User: I have an antibody Fv designed against an HTH arsR-type domain-containing protein from the Terrabacteria group.

Target sequence: MTRPTGDDLVEVLAALANPLRLRIVATLAGGRDYVSHLAREIGISRPLLHMHLQRLEAAGLVVGTLELSADGKAMKYYEVAEFDVRLTASTLAEAAQTLTDPEKGPGRKERS

Starting design: VH: QITLKESGPTLVKPTQTLTLTCTVSGFSVSSSIVHWIRQPPGKALEWLGVINDEGDKFYNAAFMSRLTITKDNSKNQVVLTMNNMDPVDTATYYCARDFPGRSYFDYWGQGTLVTVSS VL: DIQMTQSPSSLSASVGDRVTITCKASQDVYGGLAWYQQKPGKAPKLLIYDASTRFTGVPDRFSGSGYGTDFTFTISSLQPEDIATYFCQQADGEPWTFGQGTKLEIK

Backbone model:
Amino acid sequence: MTRPTGDDLVEVLAALANPLRLRIVATLAGGRDYVSHLAREIGISRPLLHMHLQRLEAAGLVVGTLELSADGKAMKYYEVAEFDVRLTASTLAEAAQTLTDPEKGPGRKERS
Amino acid sequence: QITLKESGPTLVKPTQTLTLTCTVSGFSVSSSIVHWIRQPPGKALEWLGVINDEGDKFYNAAFMSRLTITKDNSKNQVVLTMNNMDPVDTATYYCARDFPGRSYFDYWGQGTLVTVSS
Amino acid sequence: DIQMTQSPSSLSASVGDRVTITCKASQDVYGGLAWYQQKPGKAPKLLIYDASTRFTGVPDRFSGSGYGTDFTFTISSLQPEDIATYFCQQADGEPWTFGQGTKLEIK
Repeated sequence: MTRPTGDDLVEVLAALANPLRLRIVATLAGGRDYVSHLAREIGISRPLLHMHLQRLEAAGLVVGTLELSADGKAMKYYEVAEFDVRLTASTLAEAAQTLTDPEKGPGRKERS
Repeated sequence: QITLKESGPTLVKPTQTLTLTCTVSGFSVSSSIVHWIRQPPGKALEWLGVINDEGDKFYNAAFMSRLTITKDNSKNQVVLTMNNMDPVDTATYYCARDFPGRSYFDYWGQGTLVTVSS
Repeated sequence: DIQMTQSPSSLSASVGDRVTITCKASQDVYGGLAWYQQKPGKAPKLLIYDASTRFTGVPDRFSGSGYGTDFTFTISSLQPEDIATYFCQQADGEPWTFGQGTKLEIK
């Protein structure tokens, strides 16, 4: 993601407008991790981490993958998605031209 | 001083919907994480769900089909709604503040006993 | 769900005694454990978090230790005001779960 639409850019900025989510992204930039270990690294409980990961994933900043552990338990891994967004007055003006109706809410489309 | 107080009906009939309100003072729900926890008579505490400062929610899977947690930042309140009450749901219901974001509960309301019977 | 098993379920001791309560998790919770005090008709109070850290204002006769699955709560010299039920809580996995409690009485 390098040139998001206005609606996508709003979702990205909202997801990053939280110091804890910046730390989560920074930690995952050092390598993929599974949720229970990541929660210990960040210093928050697993359900609270899950709330943050949902916001980051909805914004396209991280990707979750379900894998089986050696003992057959499902483990959710996260890694940073590929993104490089430049914020300038001109890129913001370009993104603003694609903003949609506020009644529809931000990008709730499924991604495969 | 930090306080939480649960309010709502103390008697509910089976199948009815329970609504409890947690009113907090000494801190803001807009910048805090609040949980609902219950204790059936003579049994261990059971965690029900949580709402964070941004309004995100997470529910115990055992209750999630009939549980809703919402908040009103302007009233400094968190609201629990539980549908289809049953006599096994008779318990003391608590709201509690999360500390330090690791889901230890540093301040609790005094609790309200909700009895579910015909 | 992670089961939290406390021992004993009740305990009677004299003022000045050392009291020990244990809590066992059914799986590794690392250091994610808290201890609470609940007096009859009152809200629970947080005493110990992260297995061994005392919460603000908690007297130093209260202590906790352990890591992984086996945890211990100790009152080094029992006082009359310590009559309560004590319970542990794990904070590592959803749902967060509690021990059944230990009722402490003074002889």

How does the design sit on the target?

Advisor: With each chain numbered sequentially, heavy Ile33, Asn52 and Phe58 lie against target Leu48, Met51 and Pro47, respectively, along a helix. Light Glu94 and Trp96 also meet that proline. Heavy Glu54 and Asp56 form salt bridges with target Arg21 and Arg55, heavy Ser103 hydrogen-bonds to target Ser45, and light Y30's aromatic side chain rests against target Arg40.

All structures and outcomes here are computed predictions, not measurements. Each round is compared with the parent sequence, the best design so far, and only improvements are carried forward.

User: What does heavy p.Arg102Lys do to affinity for the target?

Advisor: It raises predicted affinity, so this becomes the parent sequence. In CDR-H3, the arginine only grazes target Gly43 and Ser45, whereas lysine settles against Gly43. The charge is unchanged, so the slimmer side chain may simply fit this target loop better.

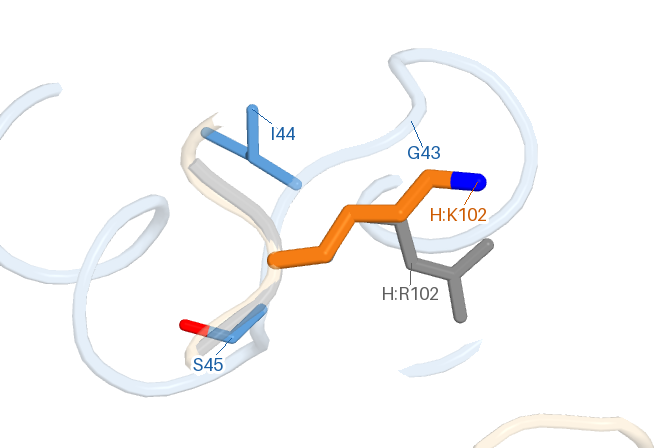
Heavy p.Arg102Lys beside target Gly43, Ile44 and Ser45, with the old side chain gray, the new one orange and target residues blue. Each close-up shows one of several predicted models, with close polar atoms joined by dashes; the text goes by what most predictions agree on, which may be fewer bonds.

User: Is heavy p.Phe58Ala + light p.Trp96Pro a poorer binder than the parent sequence?

Advisor: No, it is predicted to be far better, and both mutations are kept. Heavy Phe58 in CDR-H2 touches target Pro47 and Met51, and alanine retains the Pro47 contact. Light Trp96 in CDR-L3 covers target Ser45 and Pro47, while proline hardly reaches Pro47.

New contacts appear nearby: heavy framework Trp47 with target Pro47, heavy Val50 with target Met51, and light Glu94 with target Arg46. Removing aromatic bulk may let the helix seat more closely, though neither mutation can be credited alone.

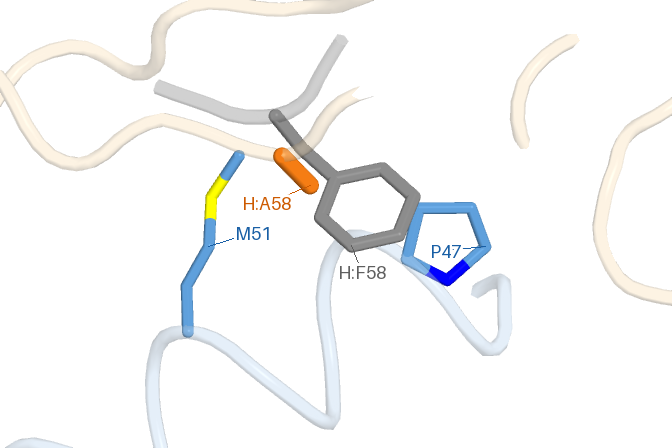
Heavy p.Phe58Ala with target Pro47 and Met51.

User: True or false: heavy p.Glu54Trp + p.Asp56Trp would boost affinity.

Advisor: False; predicted affinity drops sharply. In the parent sequence, these CDR-H2 acids pair with target Arg21 and Arg55, and heavy Glu54 also has a backbone hydrogen bond with Arg55. The variant cannot be placed reliably on the target, so its contacts are unknown. Lost charge pairing and added bulk are both plausible causes.

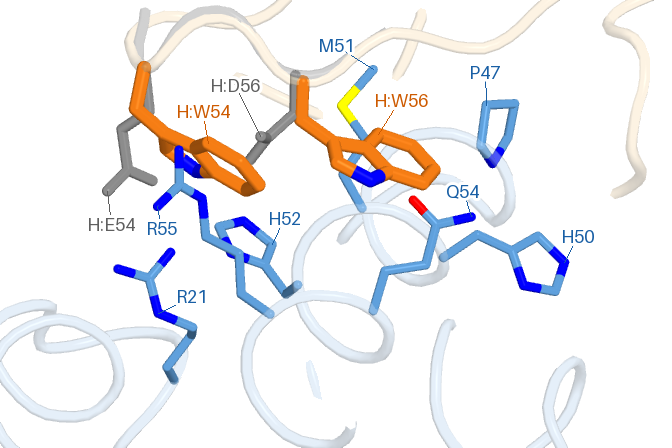
Heavy p.Glu54Trp + p.Asp56Trp laid onto the earlier design's pose, near target Arg21, Met51 and Arg55.

User: What happens to affinity when heavy p.Val50Leu is introduced?

Advisor: Computed affinity falls. Both side chains at this CDR-H2 position touch target Leu48 and Met51, but heavy Asp56 loses its packing against target Arg55. The longer leucine may nudge the helix away from the rest of the loop.

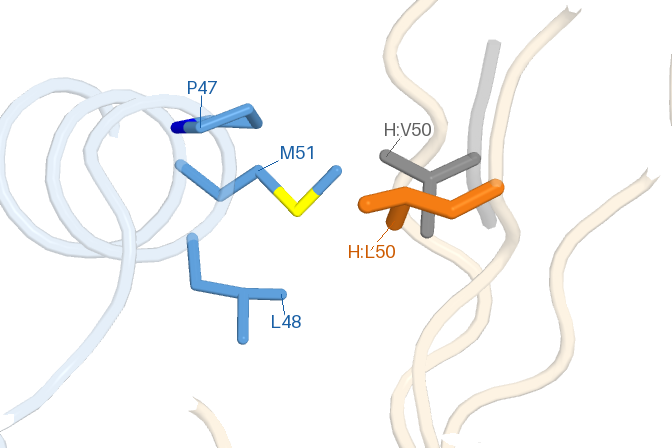
Heavy p.Val50Leu with target Pro47, Leu48 and Met51.

User: Would you expect light p.Asp92Ile to loosen the binder's hold?

Advisor: Yes, the modelled hold loosens greatly. This CDR-L3 aspartate forms a salt bridge with target Arg40. Isoleucine instead makes a backbone-to-backbone hydrogen bond with target Arg46, which apparently cannot make up for the lost charge pair.

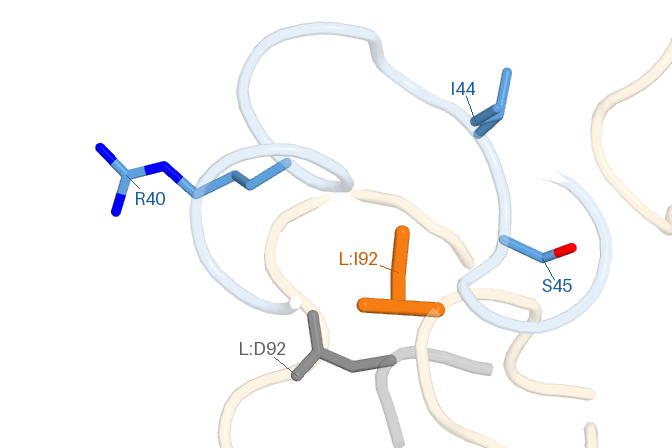
Light p.Asp92Ile with target Arg40, Ile44 and Ser45.

User: What does heavy p.Gly101Ala + light p.Gly93Leu do to affinity?

Advisor: It lowers predicted affinity. Heavy Ala101 keeps glycine's main-chain hydrogen bond with target Ser45 and adds contact with Ile44. Light Leu93 presses against target Arg46, which glycine only skims. However, heavy Val50 parts from target Leu48, and light Glu94 from target Arg46. The added bulk may displace existing contacts, but this round cannot separate the two mutations.

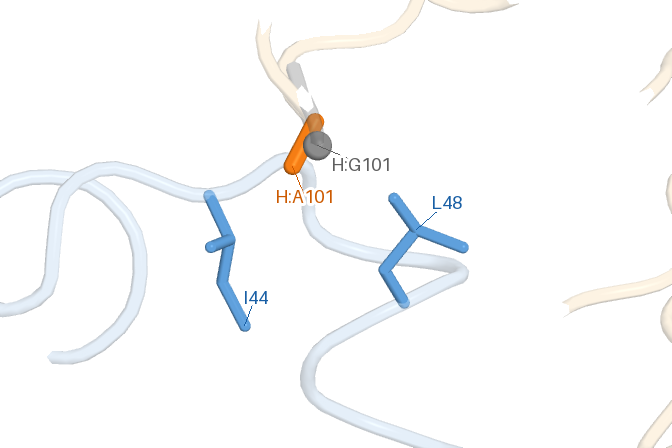
Heavy p.Gly101Ala with target Ile44 and Leu48.

User: True or false: heavy p.Glu54Leu + p.Asp56Trp would boost affinity.

Advisor: False; computed affinity falls steeply, and no dependable bound arrangement emerges. Neither new side chain can replace the salt bridges to target Arg21 and Arg55. Leucine at heavy 54 is smaller than tryptophan yet also fares badly, suggesting that the trouble is lost charge, the shared heavy Trp56, or both.

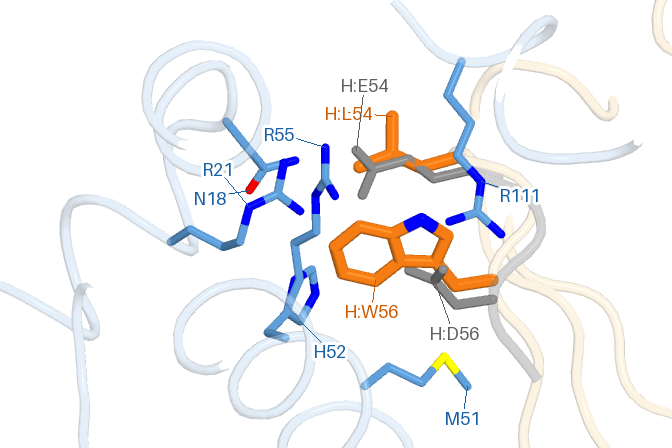
Heavy p.Glu54Leu + p.Asp56Trp with target Asn18, Arg21, Met51 and Arg55.

User: What happens to affinity with heavy p.Pro100Leu + light p.Glu94Asp?

Advisor: Predicted affinity rises, and both mutations join the parent sequence. Heavy Pro100 has no lasting target contact, while leucine brushes target Gly43. Light Asp94 stays against target Arg46 and Pro47 but lacks glutamate's hydrogen bond to target His50. These contacts do not explain the gain, and either mutation could be responsible.

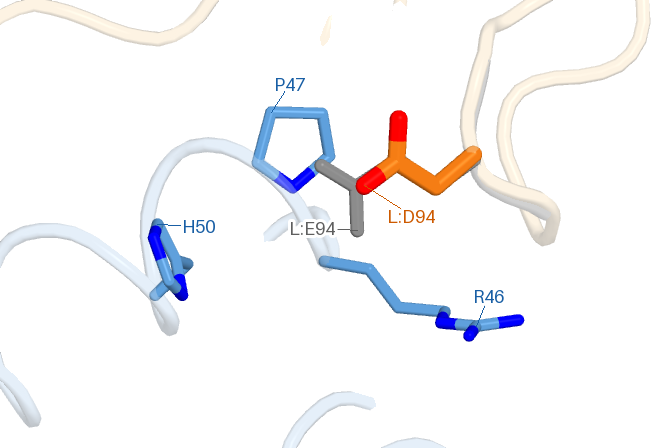
Light p.Glu94Asp with target Arg46, Pro47 and His50.

User: Would you expect heavy p.Lys57Val + p.Asp98Tyr to loosen the hold?

Advisor: Yes, the predicted hold is much weaker. Heavy 57 stays peripheral, with valine adding a faint touch on target Gln54 to that on Met51. In CDR-H3, heavy Tyr98 leans on target Leu48, which aspartate scarcely reaches. Meanwhile, heavy Gly101 loses its backbone bond to target Ser45, and heavy Lys102 leaves target Gly43. The ring may be prying CDR-H3 off the target loop, though it is not tested alone here.

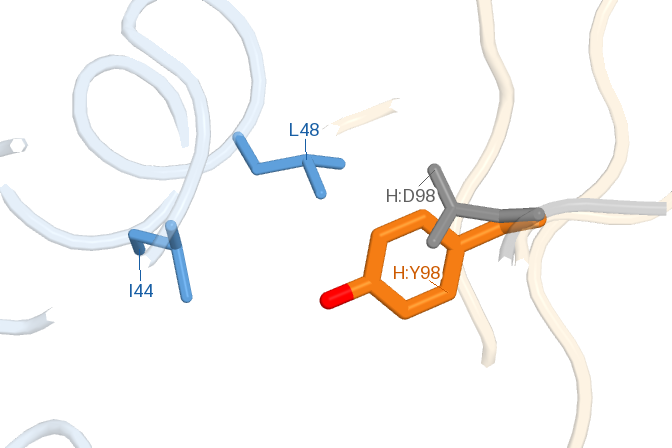
Heavy p.Asp98Tyr with target Ile44 and Leu48.

User: What does light p.Pro96Ala do to affinity?

Advisor: Nothing meaningful; modelled affinity holds steady, and proline stays. Its marginal contact with target Pro47 disappears with alanine, suggesting that the proline ring itself contributes little.

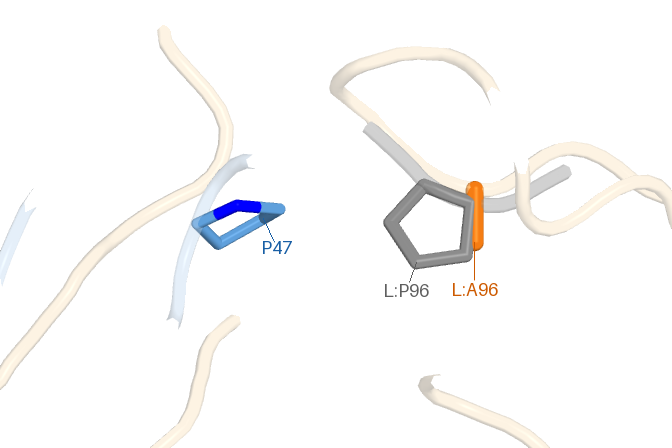
Light p.Pro96Ala with target Pro47.

User: Is heavy p.Asp98Tyr alone a poorer binder than the parent sequence?

Advisor: Yes, it is predicted to be far poorer. Tyrosine again turns a faint touch on target Leu48 into full contact, and CDR-H3 again loses the backbone bond to target Ser45 and the contact with Gly43. Heavy Val50 also loses target Leu48, although heavy Glu54 gains a hydrogen bond to target Asn18. This mutation is thus enough for a large loss, probably through crowding, removal of the acid, or both.

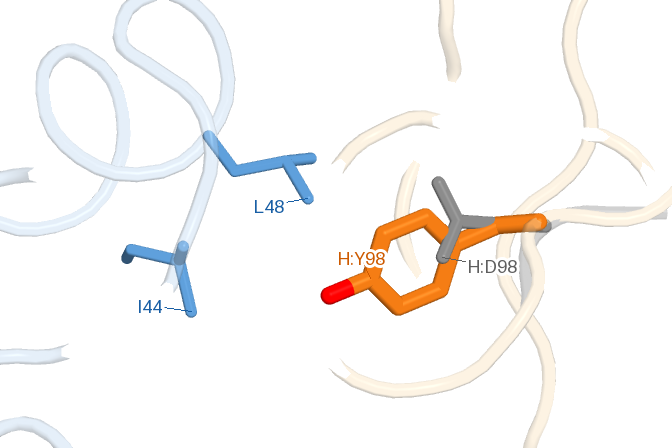
Heavy p.Asp98Tyr beside target Ile44 and Leu48.

User: True or false: heavy p.Asp56Leu + p.Gly101His would boost affinity.

Advisor: False; expected affinity stays level. Heavy Leu56 still lies against target Met51 and Arg55, without the salt bridge. Heavy Glu54 trades its packing and backbone bond at target Arg55 for a salt bridge, which may compensate, and also bonds to target Asn18. Heavy His101 keeps the backbone bond to target Ser45 and reaches Ile44, while heavy Lys102 loses target Gly43.

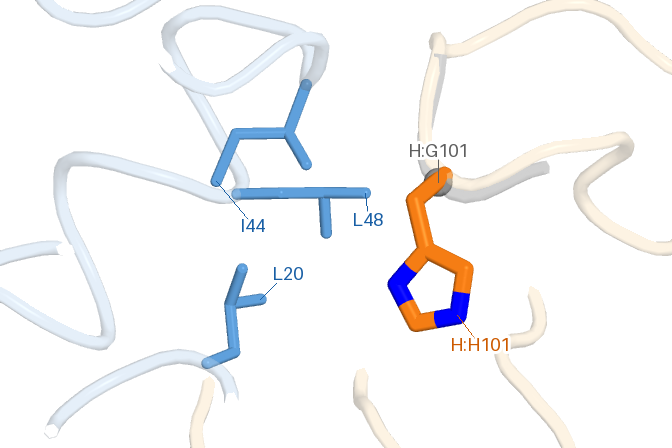
Heavy p.Gly101His with target Leu20, Ile44 and Leu48.

User: What happens to affinity when heavy p.Lys57Met + p.Gly101Leu is introduced?

Advisor: Computed affinity holds steady. Heavy Met57, like lysine, only skims target Met51, and it also grazes Gln54. Heavy Leu101 adds hydrophobic contact with target Ile44 and Leu48 while preserving the Ser45 bond. That gain may be offset by heavy Glu54 losing its backbone bond with target Arg55 and heavy Lys102 leaving target Gly43.

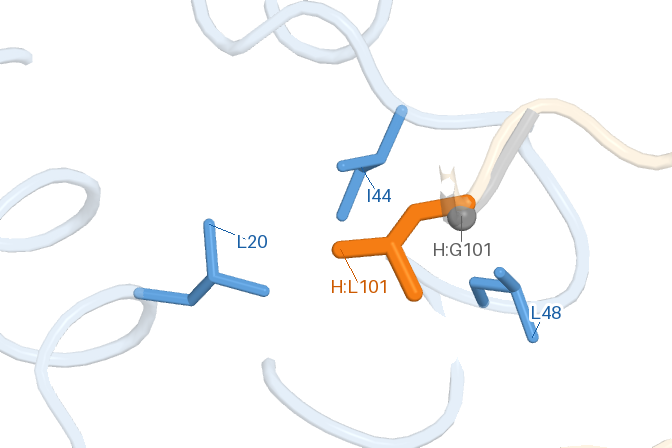
Heavy p.Gly101Leu with target Leu20, Ile44 and Leu48.

User: Would you expect heavy p.Asp98Glu + p.Gly101Leu to loosen the hold?

Advisor: No, the predicted hold is about the same. Heavy Glu98 meets target Leu48 more fully than aspartate does, heavy Leu101 again covers target Ile44 and Leu48, and heavy Glu54 gains a bond to target Asn18. The backbone bond to target Ser45 survives. Glutamate may be tolerated where tyrosine is not because it is flexible and still acidic.

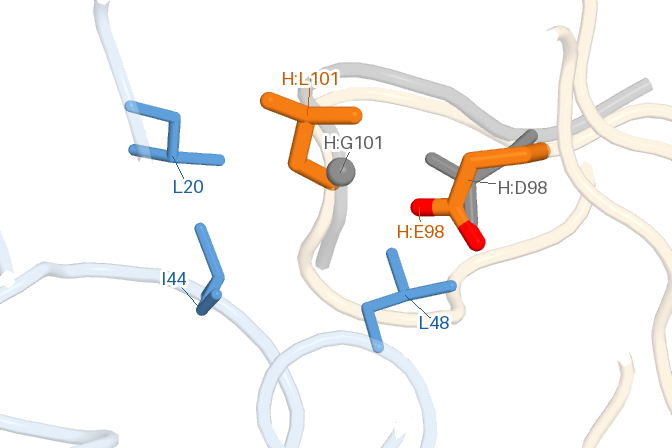
Heavy p.Asp98Glu + p.Gly101Leu with target Leu20, Ile44 and Leu48.

User: What does heavy p.Asp56Tyr do to affinity?

Advisor: Predicted affinity is essentially unchanged. Tyrosine keeps the contacts with target Met51 and Arg55, replacing the salt bridge with a hydrogen bond. Heavy Glu54 loses its packing and backbone bond at target Arg55 but bonds to target Asn18. Heavy 56 apparently needs no charge, which points toward losing heavy Glu54 as the problem in the earlier paired mutations, although tryptophan at heavy 56 remains a possible cause.

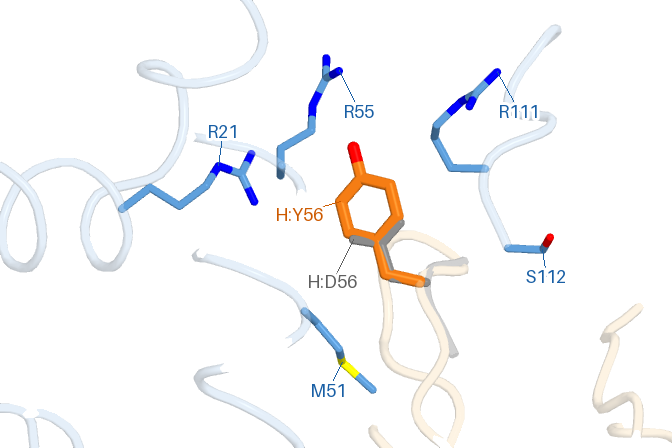
Heavy p.Asp56Tyr with target Arg21, Met51 and Arg55.

User: Is heavy p.Gly101Val a poorer binder than the parent sequence?

Advisor: No, it is modelled as equivalent. Valine adds contact with target Ile44 and Leu48 and retains the main-chain bond to Ser45, so the backbone seems to matter more here than the side chain. This tolerance also makes light p.Gly93Leu the likelier cause of the loss in its pairing with heavy p.Gly101Ala.

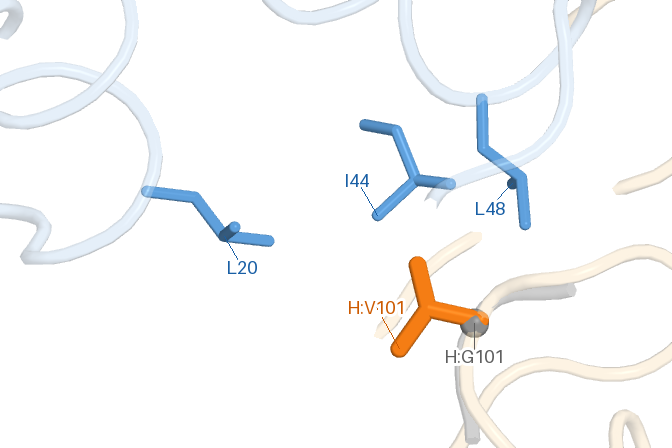
Heavy p.Gly101Val with target Leu20, Ile44 and Leu48.

User: True or false: heavy p.Asp98Gly + light p.Asp92Gly would boost affinity.

Advisor: False; predicted affinity goes far down. Heavy Gly98 loses aspartate's slight contact with target Leu48. Light Gly92 gives up the salt bridge to target Arg40 and merely brushes Arg46. New hydrogen bonds, from heavy Glu54 to target Asn18 and light Tyr30 to target Arg40, do not compensate. As with isoleucine at light 92, the missing salt bridge is a plausible cause, though the heavy mutation may contribute.

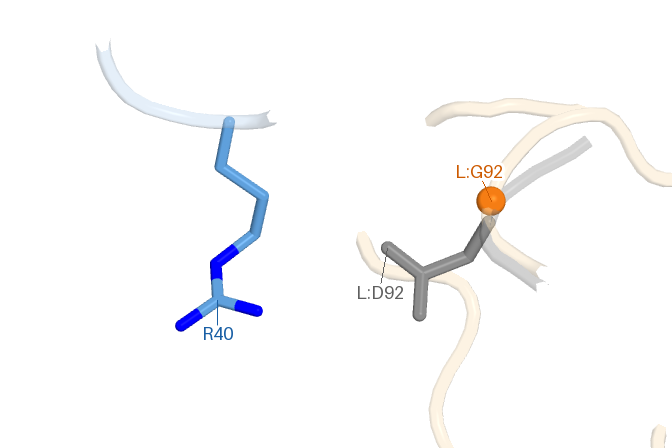
Light p.Asp92Gly with target Arg40.

User: What happens to affinity with heavy p.Asn52Asp + light p.Thr53Ser?

Advisor: Computed affinity stays about level. Heavy 52 rests against target Met51 as either asparagine or the similarly shaped aspartate. Light 53, in CDR-L2, makes no persistent target contact before or after.

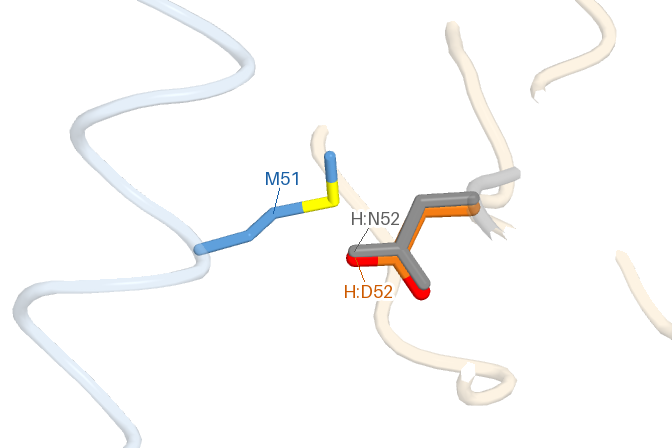
Heavy p.Asn52Asp with target Met51.

User: Which design is best overall?

Advisor: The one carrying heavy p.Phe58Ala + p.Pro100Leu + p.Arg102Lys and light p.Glu94Asp + p.Trp96Pro. It is predicted to bind far better than the starting design, and its interface is modelled with confidence.

Final design: VH: QITLKESGPTLVKPTQTLTLTCTVSGFSVSSSIVHWIRQPPGKALEWLGVINDEGDKAYNAAFMSRLTITKDNSKNQVVLTMNNMDPVDTATYYCARDFLGKSYFDYWGQGTLVTVSS VL: DIQMTQSPSSLSASVGDRVTITCKASQDVYGGLAWYQQKPGKAPKLLIYDASTRFTGVPDRFSGSGYGTDFTFTISSLQPEDIATYFCQQADGDPPTFGQGTKLEIK

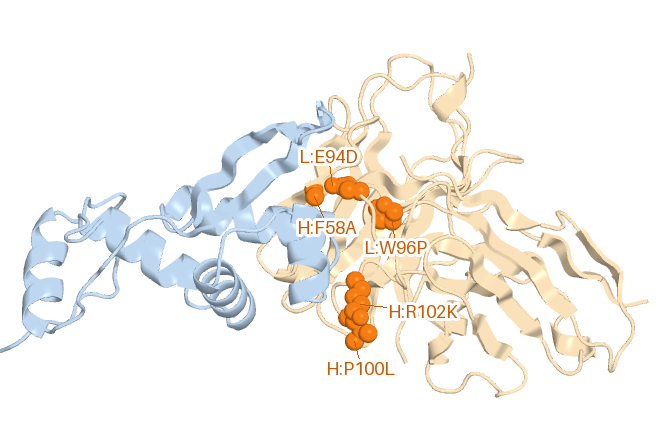
The whole final complex, with the target pale blue, the binder pale orange and side chains that differ from the start as orange spheres.

User: What does this target want from a binder?

Advisor: The predictions favor an uncrowded, largely hydrophobic seat for target Pro47, Leu48 and Met51, built from heavy Ile33, Trp47, Val50, Asn52 and Ala58. Small residues at heavy 58 and light 96 are favored together over the aromatic pair.

Around that seat, they favor acids facing arginines: light Asp92 opposite target Arg40 and, on less direct evidence, heavy Glu54 opposite target Arg21. Light Asp94 lies along target Arg46 and Pro47. Heavy 56 can cover target Met51 and Arg55 with aspartate, tyrosine or, in the pairing tried, leucine.

Along the target loop, they favor heavy Lys102 against target Gly43, with heavy Ser103 and the backbone of heavy 101 bonded to target Ser45. Larger side chains at heavy 101 bring no predicted gain, and heavy 98 fares best as an acid.

The changes to avoid are removing the acid at light 92, making both heavy 54 and 56 large and hydrophobic, and placing tyrosine at heavy 98, leucine at heavy 50 or, probably, leucine at light 93. Across these rounds, the predictions favor keeping the existing contacts well seated over adding bulk to make new ones.